# Substitutions in a minibinder against the UPF0125 protein CMD83_18790

The target was the UPF0125 protein CMD83_18790 from a Gammaproteobacteria bacterium, and the binder a 66-residue helical miniprotein.

Target sequence: MRSANGRTSSMAAEGSVLPVEVAFGLPDAQVVIELSVPEGTTLGEALERADLQRFFPDIDFGSLPKGIFGEVRPADTVLAAHDRVEVYRPVERDPKRARRERVAAEREAARRG

Starting binder: MSLREEIIELLEATEKLVKEQGSEKEQLYVLPISYALKALESGDEIMMRKAKRYAERIYRKYKARQ

Computed backbone of the complex, before any changes:
């Protein structure tokens, strides 16, 4: 008897949209998802639309760093036309990087001490 | 120098660093390359300006590893 509740789909069809991309992957298995999103859409919202989990079911994308054009950004970052949202791979064991991280942690602990 | 030429020079300079470091397959390198090639193919000035900024950032990251 009652349709639930108003009409919203025609506004979405006629609103301003921006072309953006979401990217993740390895050299041989890159996924780039092109989206049209409403103006004002954030990084986090674009990631939800992209649904990367479908392509990489074993990866917890919520725990990975995310950014735009090589820089980590907060989830509430507002997107502009042609932005590419990126999800970065888990930290690999790079001995030099691991050493630098240990040294930084040791320096921070000493400062607090 | 044209925006196209600037992007190409940045990509070539970064490729040299990446080959010296053995990092050709890193996501940090592969993602900017694909974006920049798409931007160059499109000819869209906004996209190409973003590609240049992206390439500059990635170049600096690989340079800092030296």
């Amino acid at each position: 008897m009652r349709s639930a509740n108003g009409r919203t789909s025609s506004m979405a069809a006629e609103g301003s949209v921006l072309p953006v991309e979401v990217a993740f992957g390895l050299p041989d298995a890159q996924v780039v998802i092109e989206l049209s999103v409403p103006e004002g859409t954030t990084l986090g919202e674009a990631l939800e639309r992209a649904d990367l989990q479908r392509f990489f079911p074993d990866i917890d994308f919520g725990s990975l760093p995310k950014g735009i054009f090589g820089e980590v950004r907060p989830a509430d970052t507002v997107l502009a036309a042609h932005d590419r949202v990126e999800v970065y791979r888990p930290v690999e064991r790079d001995p030099k990087r691991a050493r630098r991280e240990r040294v930084a942690a040791e320096r921070e602990a000493a400062r607090r001490g | 120098m044209s925006l196209r030429e600037e992007i190409i020079e940045l990509l070539e300079a970064t490729e040299k660093l990446v080959k010296e470091q053995g990092s050709e397959k890193e996501q940090l390198y592969v993602l900017p390359i694909s974006y920049a090639l798409k931007a160059l193919e499109s000819g869209d000035e906004i996209m190409m300006r973003k590609a240049k900024r992206y390439a500059e950032r990635i170049y600096r990251k690989y340079k800092a590893r030296q």

The site combined strands and loops. Binder helix 2 lay against target strand residues including Glu21, Gln30, Arg84 and Glu86, while helix 3 faced the target loops bearing Phe69 to Glu71 and Ala81 to Asp83. All structures and binding outcomes here are predictions, with no experimental measurement behind them. Each mutant was built on and compared with the best design so far, called the reference.

## 1. Ile46Thr/Lys50Asn

Ile46Thr/Lys50Asn was predicted to make the binder more potent and became the reference. Binder Thr46, in helix 3, packed against target His82, which isoleucine had only grazed. Asn50 kept lysine's contact with target Phe69 but gave up those with Ala81, His82 and Asp83. The contributions of the two substitutions could not be separated.

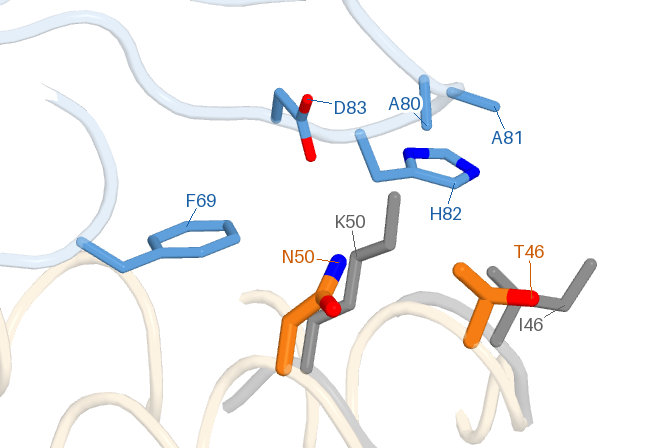
Ile46Thr/Lys50Asn near target Phe69, His82 and Asp83, with old side chains gray, new ones orange and target residues blue. Dashes in these pictures mark polar contacts in a single prediction; some don't hold up in repeat predictions, and the text doesn't count them.

## 2. Tyr54Gln

Predicted affinity for Tyr54Gln was severely compromised, and no reliable pose emerged. Binder Tyr54, in helix 3, had packed against target Phe69 and Glu86 and hydrogen-bonded to Glu86. Glutamine can form hydrogen bonds too, but probably lacked the ring's reach and flat packing surface.

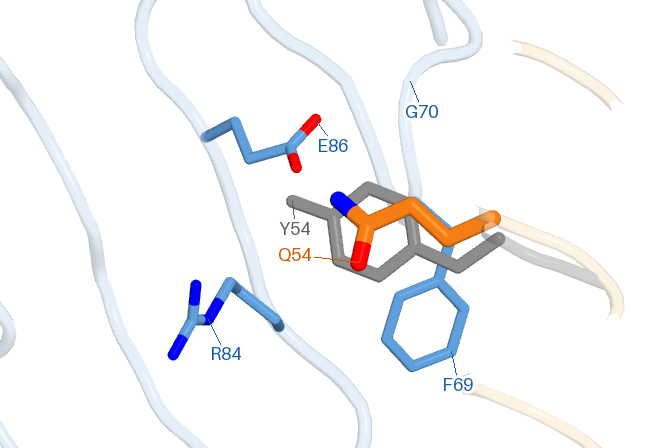
Tyr54Gln laid onto the reference pose, near target Phe69 and Glu86.

## 3. Lys25Leu/Leu31Glu/Asp44Asn/Ile58Val

When Lys25Leu/Leu31Glu/Asp44Asn/Ile58Val was modeled, the complex was destabilized and the pose shifted. Binder loop residue 25 lost its salt bridge to target Asp28. In helix 2, Glu31 kept the backbone hydrogen bond to target Arg84 but lost leucine's packing against Gln30 and Glu86. Binder Asn44 still brushed target His82, while Val58 lost a marginal contact with Gly70. No single cause could be assigned.

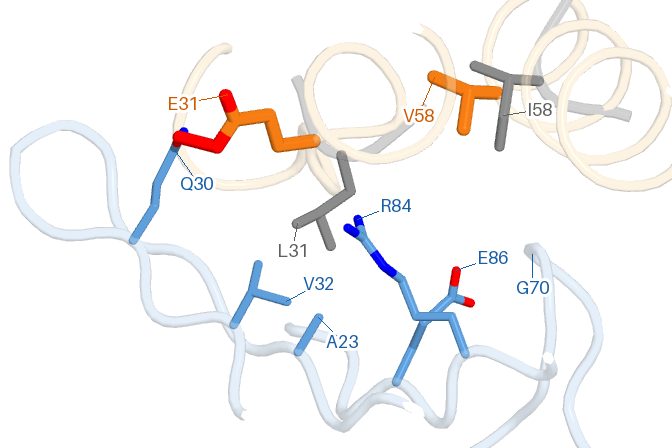
Leu31Glu and Ile58Val near target Gln30, Gly70, Arg84 and Glu86.

## 4. Ser23Ala/Val30Trp

Ser23Ala/Val30Trp raised predicted affinity and was carried forward. Binder loop residue 23 had no lasting target contact in either form, and Trp30 in helix 2 only skimmed target Gln30, as valine had. The contacts did not explain the gain.

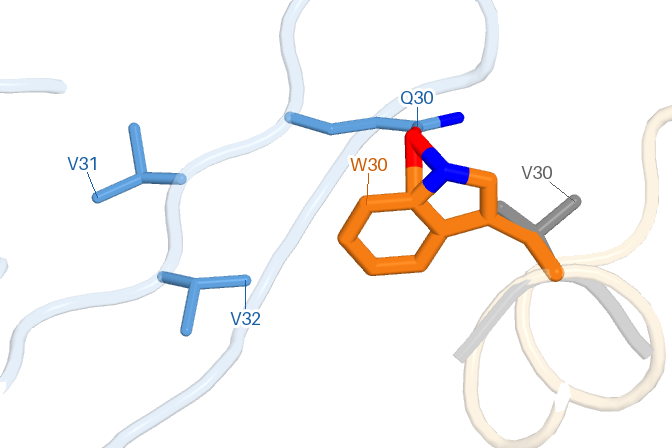
Val30Trp near target Gln30, with the old binder laid onto the new pose.

## 5. Asn50Ser/Ile58Lys

Asn50Ser/Ile58Lys was predicted to leave the binder far less potent. In helix 3, Ser50 still packed against target Phe69, Lys58 lost isoleucine's light touch on Gly70, and binder Tyr54 gained packing there. These small changes hardly accounted for so large a loss.

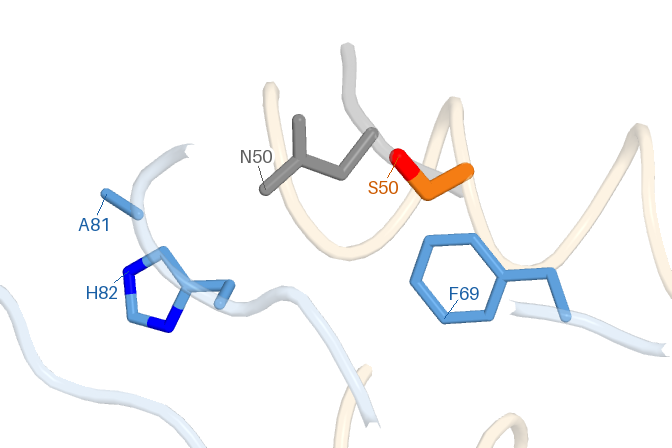
Asn50Ser near target Phe69, Ala81 and His82.

## 6. Leu31Phe

Computed affinity for Leu31Phe was compromised. Binder Phe31 retained leucine's contacts with target Arg84, Glu86 and Tyr88 and extended its packing to Ala23 and Phe24, while binder Gln27 gained contact with target Gly25. Broader contact did not help in this background, for reasons the model left unclear.

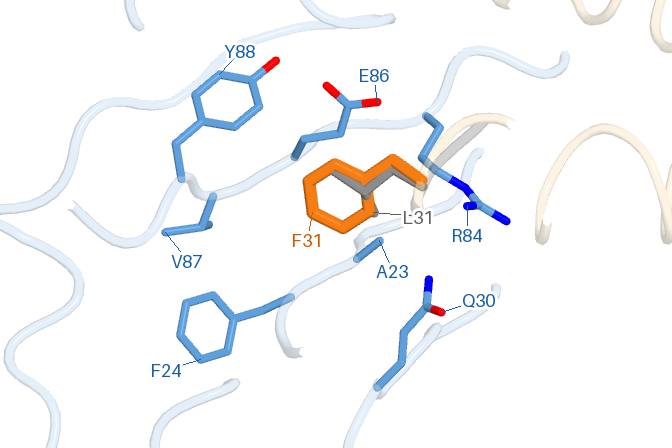
Leu31Phe near target Ala23, Phe24, Glu86 and Tyr88.

## 7. Leu31Asp/Ser34Thr

Modeling Leu31Asp/Ser34Thr stabilized the complex, and this mutant became the reference. Binder Asp31 traded packing against target Glu86 and Tyr88 for a hydrogen bond to Gln30, despite sitting near the like charge of Glu86. One helical turn along, Thr34 kept serine's hydrogen bond to target Arg84 and added packing and hydrogen bonding with Gln30. The closer engagement of Gln30 may have outweighed the repulsion.

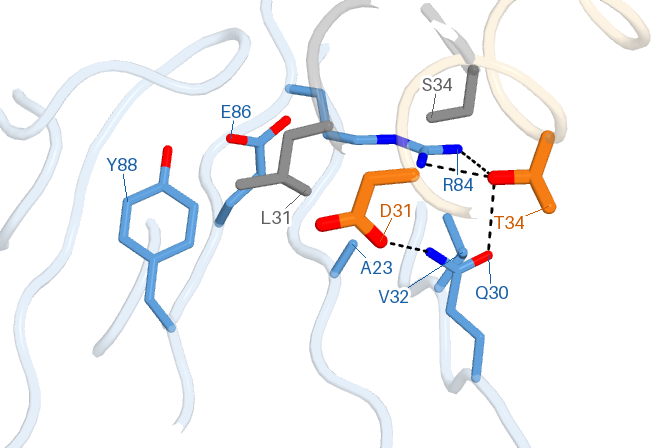
Leu31Asp/Ser34Thr near target Gln30, Arg84 and Glu86.

## 8. Arg57Ala

Arg57Ala lowered predicted affinity. From helix 3, binder Arg57 had hydrogen-bonded to the backbone of target Phe69 and both packed against and formed a salt bridge with Glu71. Alanine reached neither, so the loss probably reflected leaving this loop contact unreplaced.

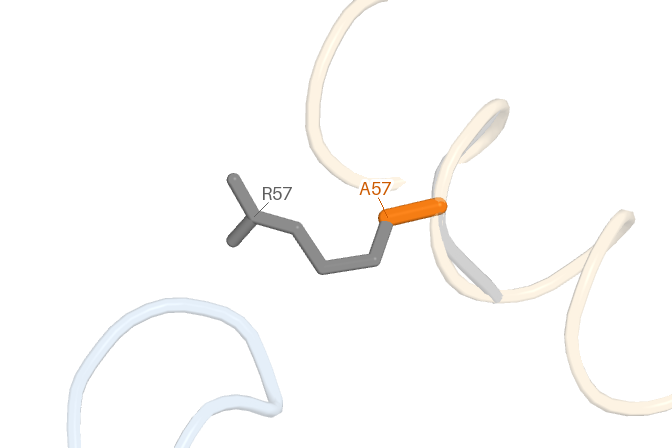
Arg57Ala with the old binder laid onto the new pose and no target residue close enough to draw.

## 9. Met47Leu/Asn50Tyr

Met47Leu/Asn50Tyr was predicted to make the binder much less potent. Binder Leu47 packed against target His82 as methionine had, but Tyr50 left Phe69 for His82 and the pose shifted. Binder Asp31 exchanged its backbone hydrogen bond to target Arg84 for packing and a salt bridge. The bulky ring may have forced the rearrangement, although it was never tested alone.

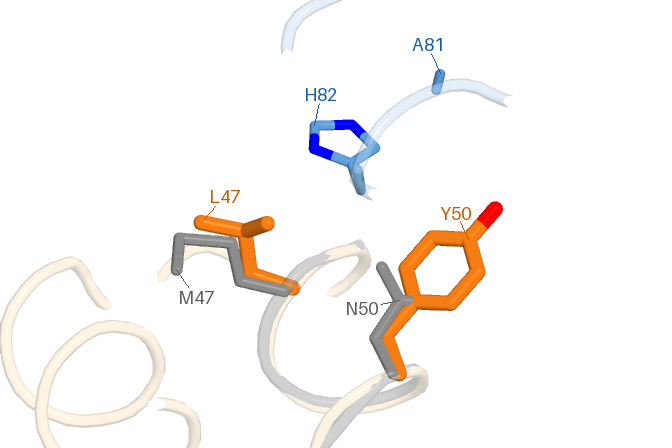
Met47Leu/Asn50Tyr near target Ala81 and His82, with the old binder laid onto the new pose.

## 10. Arg57Tyr

Predicted affinity for Arg57Tyr was essentially unaltered, so the reference stayed. Binder Tyr57 gave up arginine's contacts with target Phe69 and Glu71 and, in a shifted pose, packed against Gly70. Glycine leaves the backbone exposed to a flat ring, and this packing may have compensated in a way alanine could not.

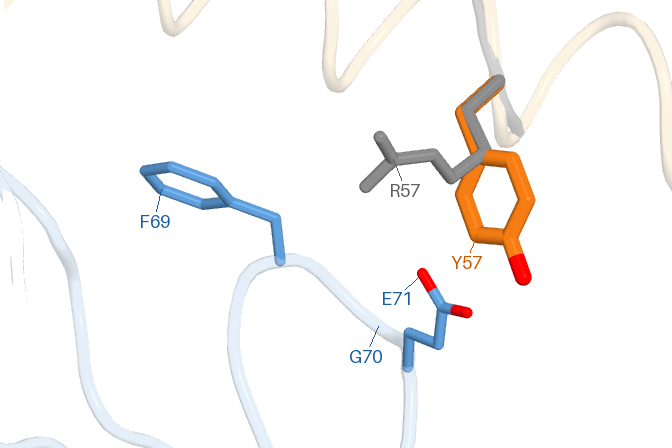
Arg57Tyr near target Phe69, Gly70 and Glu71, with the old binder laid onto the new pose.

## 11. Asn50Arg

When Asn50Arg was modeled, the complex was destabilized. Binder Arg50 kept contact with target Phe69 and added packing against His82, a hydrogen bond to the Ala81 backbone and a salt bridge with Asp83. These apparently favorable additions did not explain the loss.

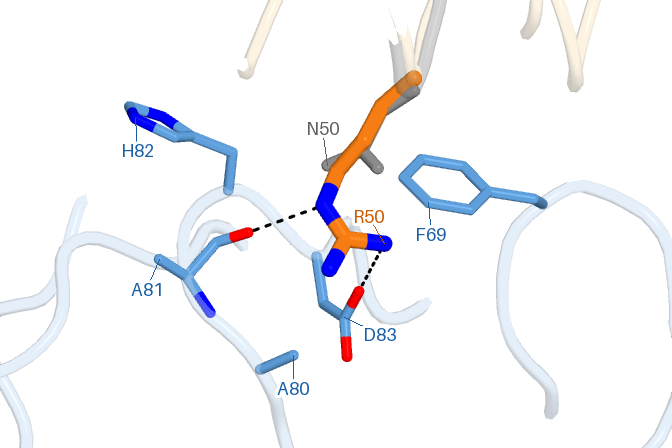
Asn50Arg near target Phe69, Ala81, His82 and Asp83.

## 12. Asn50Lys

Asn50Lys raised predicted affinity and was kept, restoring the starting residue. Binder Lys50 made the same contacts as arginine, with its aliphatic stem against target Phe69 and His82 and its amine at Ala81 and Asp83. Its slimmer tip perhaps fitted better than a broad guanidinium group. In hindsight, Thr46 was the likelier source of the first mutant's gain.

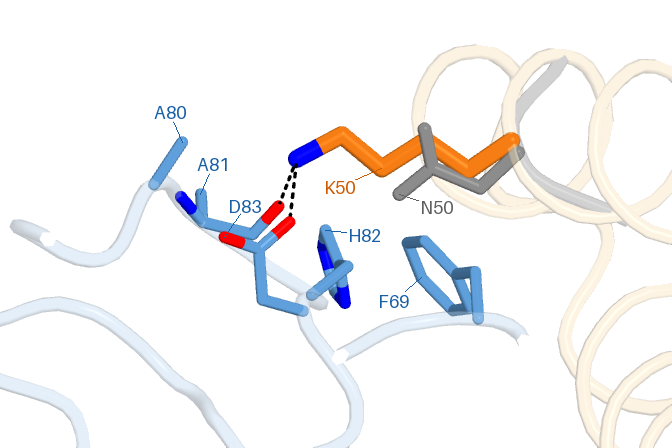
Asn50Lys near target Phe69, Ala81, His82 and Asp83.

## 13. Asp31Phe/Arg57Leu

Asp31Phe/Arg57Leu was predicted to render the binder far less potent. Binder Phe31 packed against target Ala23, Phe24, Gln30, Glu86 and Tyr88, but Leu57 merely brushed Phe69 and lost the Glu71 salt bridge. Binder Gln27 also lost its hydrogen bond to the target Val87 backbone. Either substitution could have contributed.

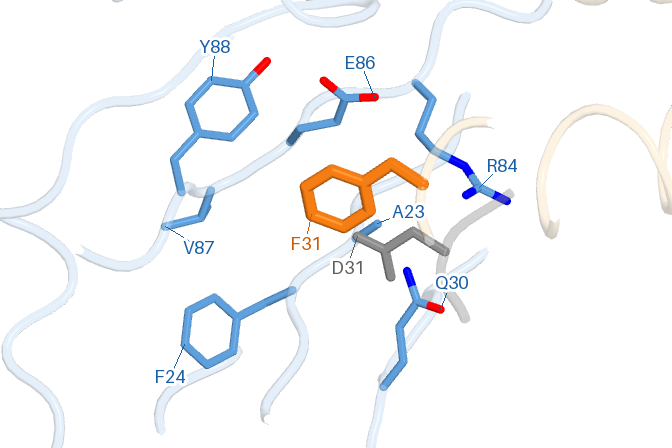
Asp31Phe near target Ala23, Phe24, Gln30, Glu86 and Tyr88.

## 14. Gln27Phe/Tyr35Glu

Computed affinity for Gln27Phe/Tyr35Glu was badly compromised, with no dependable pose. In helix 2, binder Gln27 had hydrogen-bonded to the backbone of target Val87 and Arg89, which a phenyl ring cannot do. Binder Tyr35 had packed against target Glu21, Phe69 and Arg84 and bonded to the His82 backbone. Glutamate removed that ring and may have been repelled by Glu21, but neither substitution was isolated.

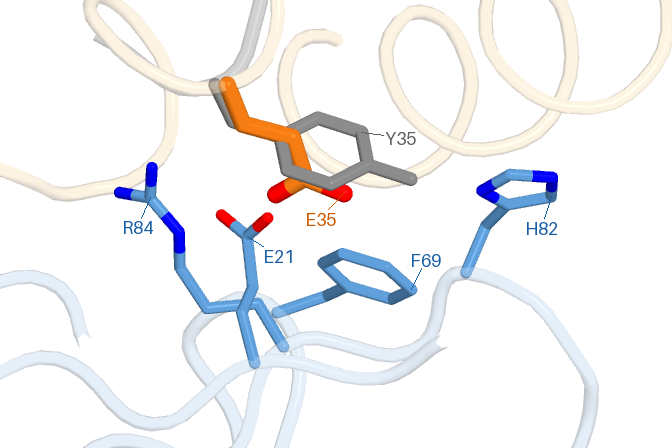
Tyr35Glu laid onto the reference pose, near target Glu21, Phe69, His82 and Arg84.

## 15. Asp31Phe/Pro32Met/Ile33Arg/Lys61Phe

Modeling Asp31Phe/Pro32Met/Ile33Arg/Lys61Phe stabilized the complex, making it the reference. Binder Phe31 again packed against target Ala23, Phe24, Glu86 and Tyr88, and removed the like charge beside Glu86. Binder Trp30 now packed against target Gln30, which Thr34 released, and Gln27 bonded to the Gly25 backbone. Met32, Arg33 and Phe61 of the binder made no lasting target contact. Because Phe31 had appeared in two unsuccessful mutants, context probably mattered. Removing proline may have regularized helix 2, though this was not tested separately.

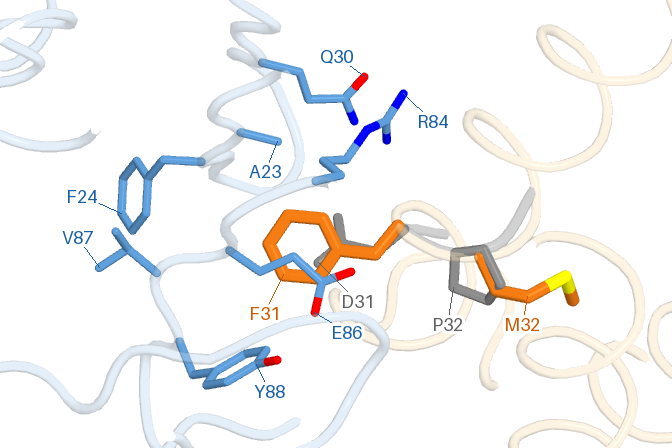
Asp31Phe and Pro32Met near target Ala23, Phe24, Glu86 and Tyr88.

## 16. Gln21Asn/Trp30Phe/Tyr35Phe/Arg57Ser

Gln21Asn/Trp30Phe/Tyr35Phe/Arg57Ser left predicted affinity about level and was not adopted. Binder residue 21, in helix 1, stayed out of contact, and Phe30 maintained packing against target Gln30. Binder Phe35 still packed against target Phe69 and Arg84 but lost the hydrogen bond to His82, and Ser57 no longer reached Glu71. These polar contacts seemed dispensable here, although opposing effects could have canceled.

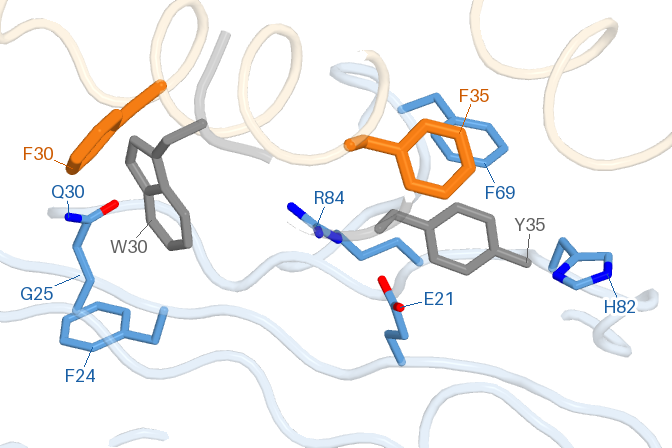
Trp30Phe and Tyr35Phe near target Gln30, Phe69, His82 and Arg84.

## 17. Tyr35Arg/Met47Ser

Tyr35Arg/Met47Ser was predicted to make the binder much less potent and yielded no credible pose. Binder Tyr35 had packed against target Phe69 and Arg84, and Met47 against His82. Arginine probably suited the neighborhood of Arg84 poorly, while serine offered little packing surface, so either could have been responsible.

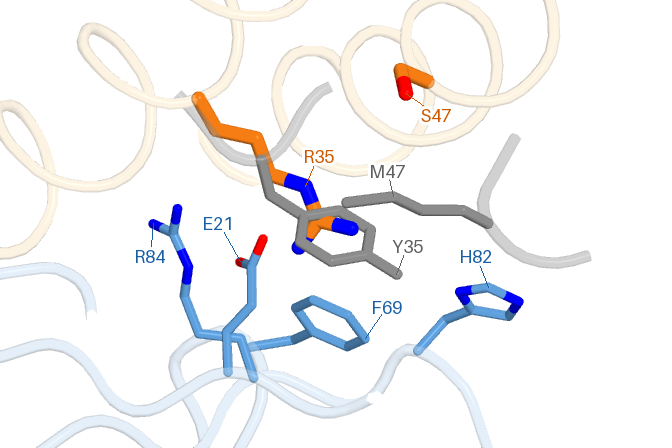
Tyr35Arg/Met47Ser laid onto the reference pose, near target Phe69, His82 and Arg84.

## The final design

Mutant 15 was the best overall, with a confidently modeled interface and far better predicted binding than the start. It carried Ser23Ala/Val30Trp/Leu31Phe/Pro32Met/Ile33Arg/Ser34Thr/Ile46Thr/Lys61Phe.

Final binder: MSLREEIIELLEATEKLVKEQGAEKEQLYWFMRTYALKALESGDETMMRKAKRYAERIYRFYKARQ

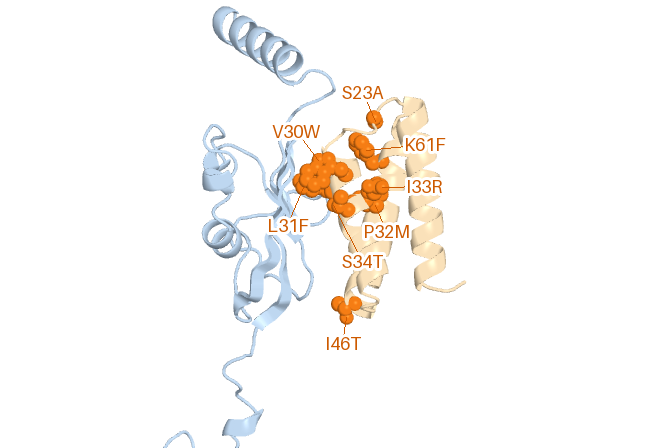
The final complex, with the target pale blue, the binder pale orange and side chains differing from the start shown as orange spheres.

## What this target wants from a binder

The predictions favored aromatic residues around target Phe69: binder Tyr54, also bonding to target Glu86, and tyrosine or possibly phenylalanine at binder position 35, against target Arg84. They favored lysine at binder position 50, reaching target Asp83, with Thr46 and Met47 against target His82. At binder position 57, arginine beside target Glu71 and tyrosine against Gly70 did about equally well.

Along helix 2, the best model used Gln27 to hydrogen-bond to the target backbone, Trp30 to pack against target Gln30 and Thr34 to bond to target Arg84. Binder Lys38 formed salt bridges with target Glu21 and Glu34. Binder Phe31 covered target Ala23, Phe24 and Tyr88, but was favored only together with Met32, Arg33 and Phe61.

The predictions argued against the binder substitutions Tyr54Gln and Arg57Ala and against arginine at position 50. Less directly, since other substitutions accompanied them, they disfavored charged residues at position 35 and serine or tyrosine at position 50. Additional contacts alone were an unreliable guide to predicted affinity.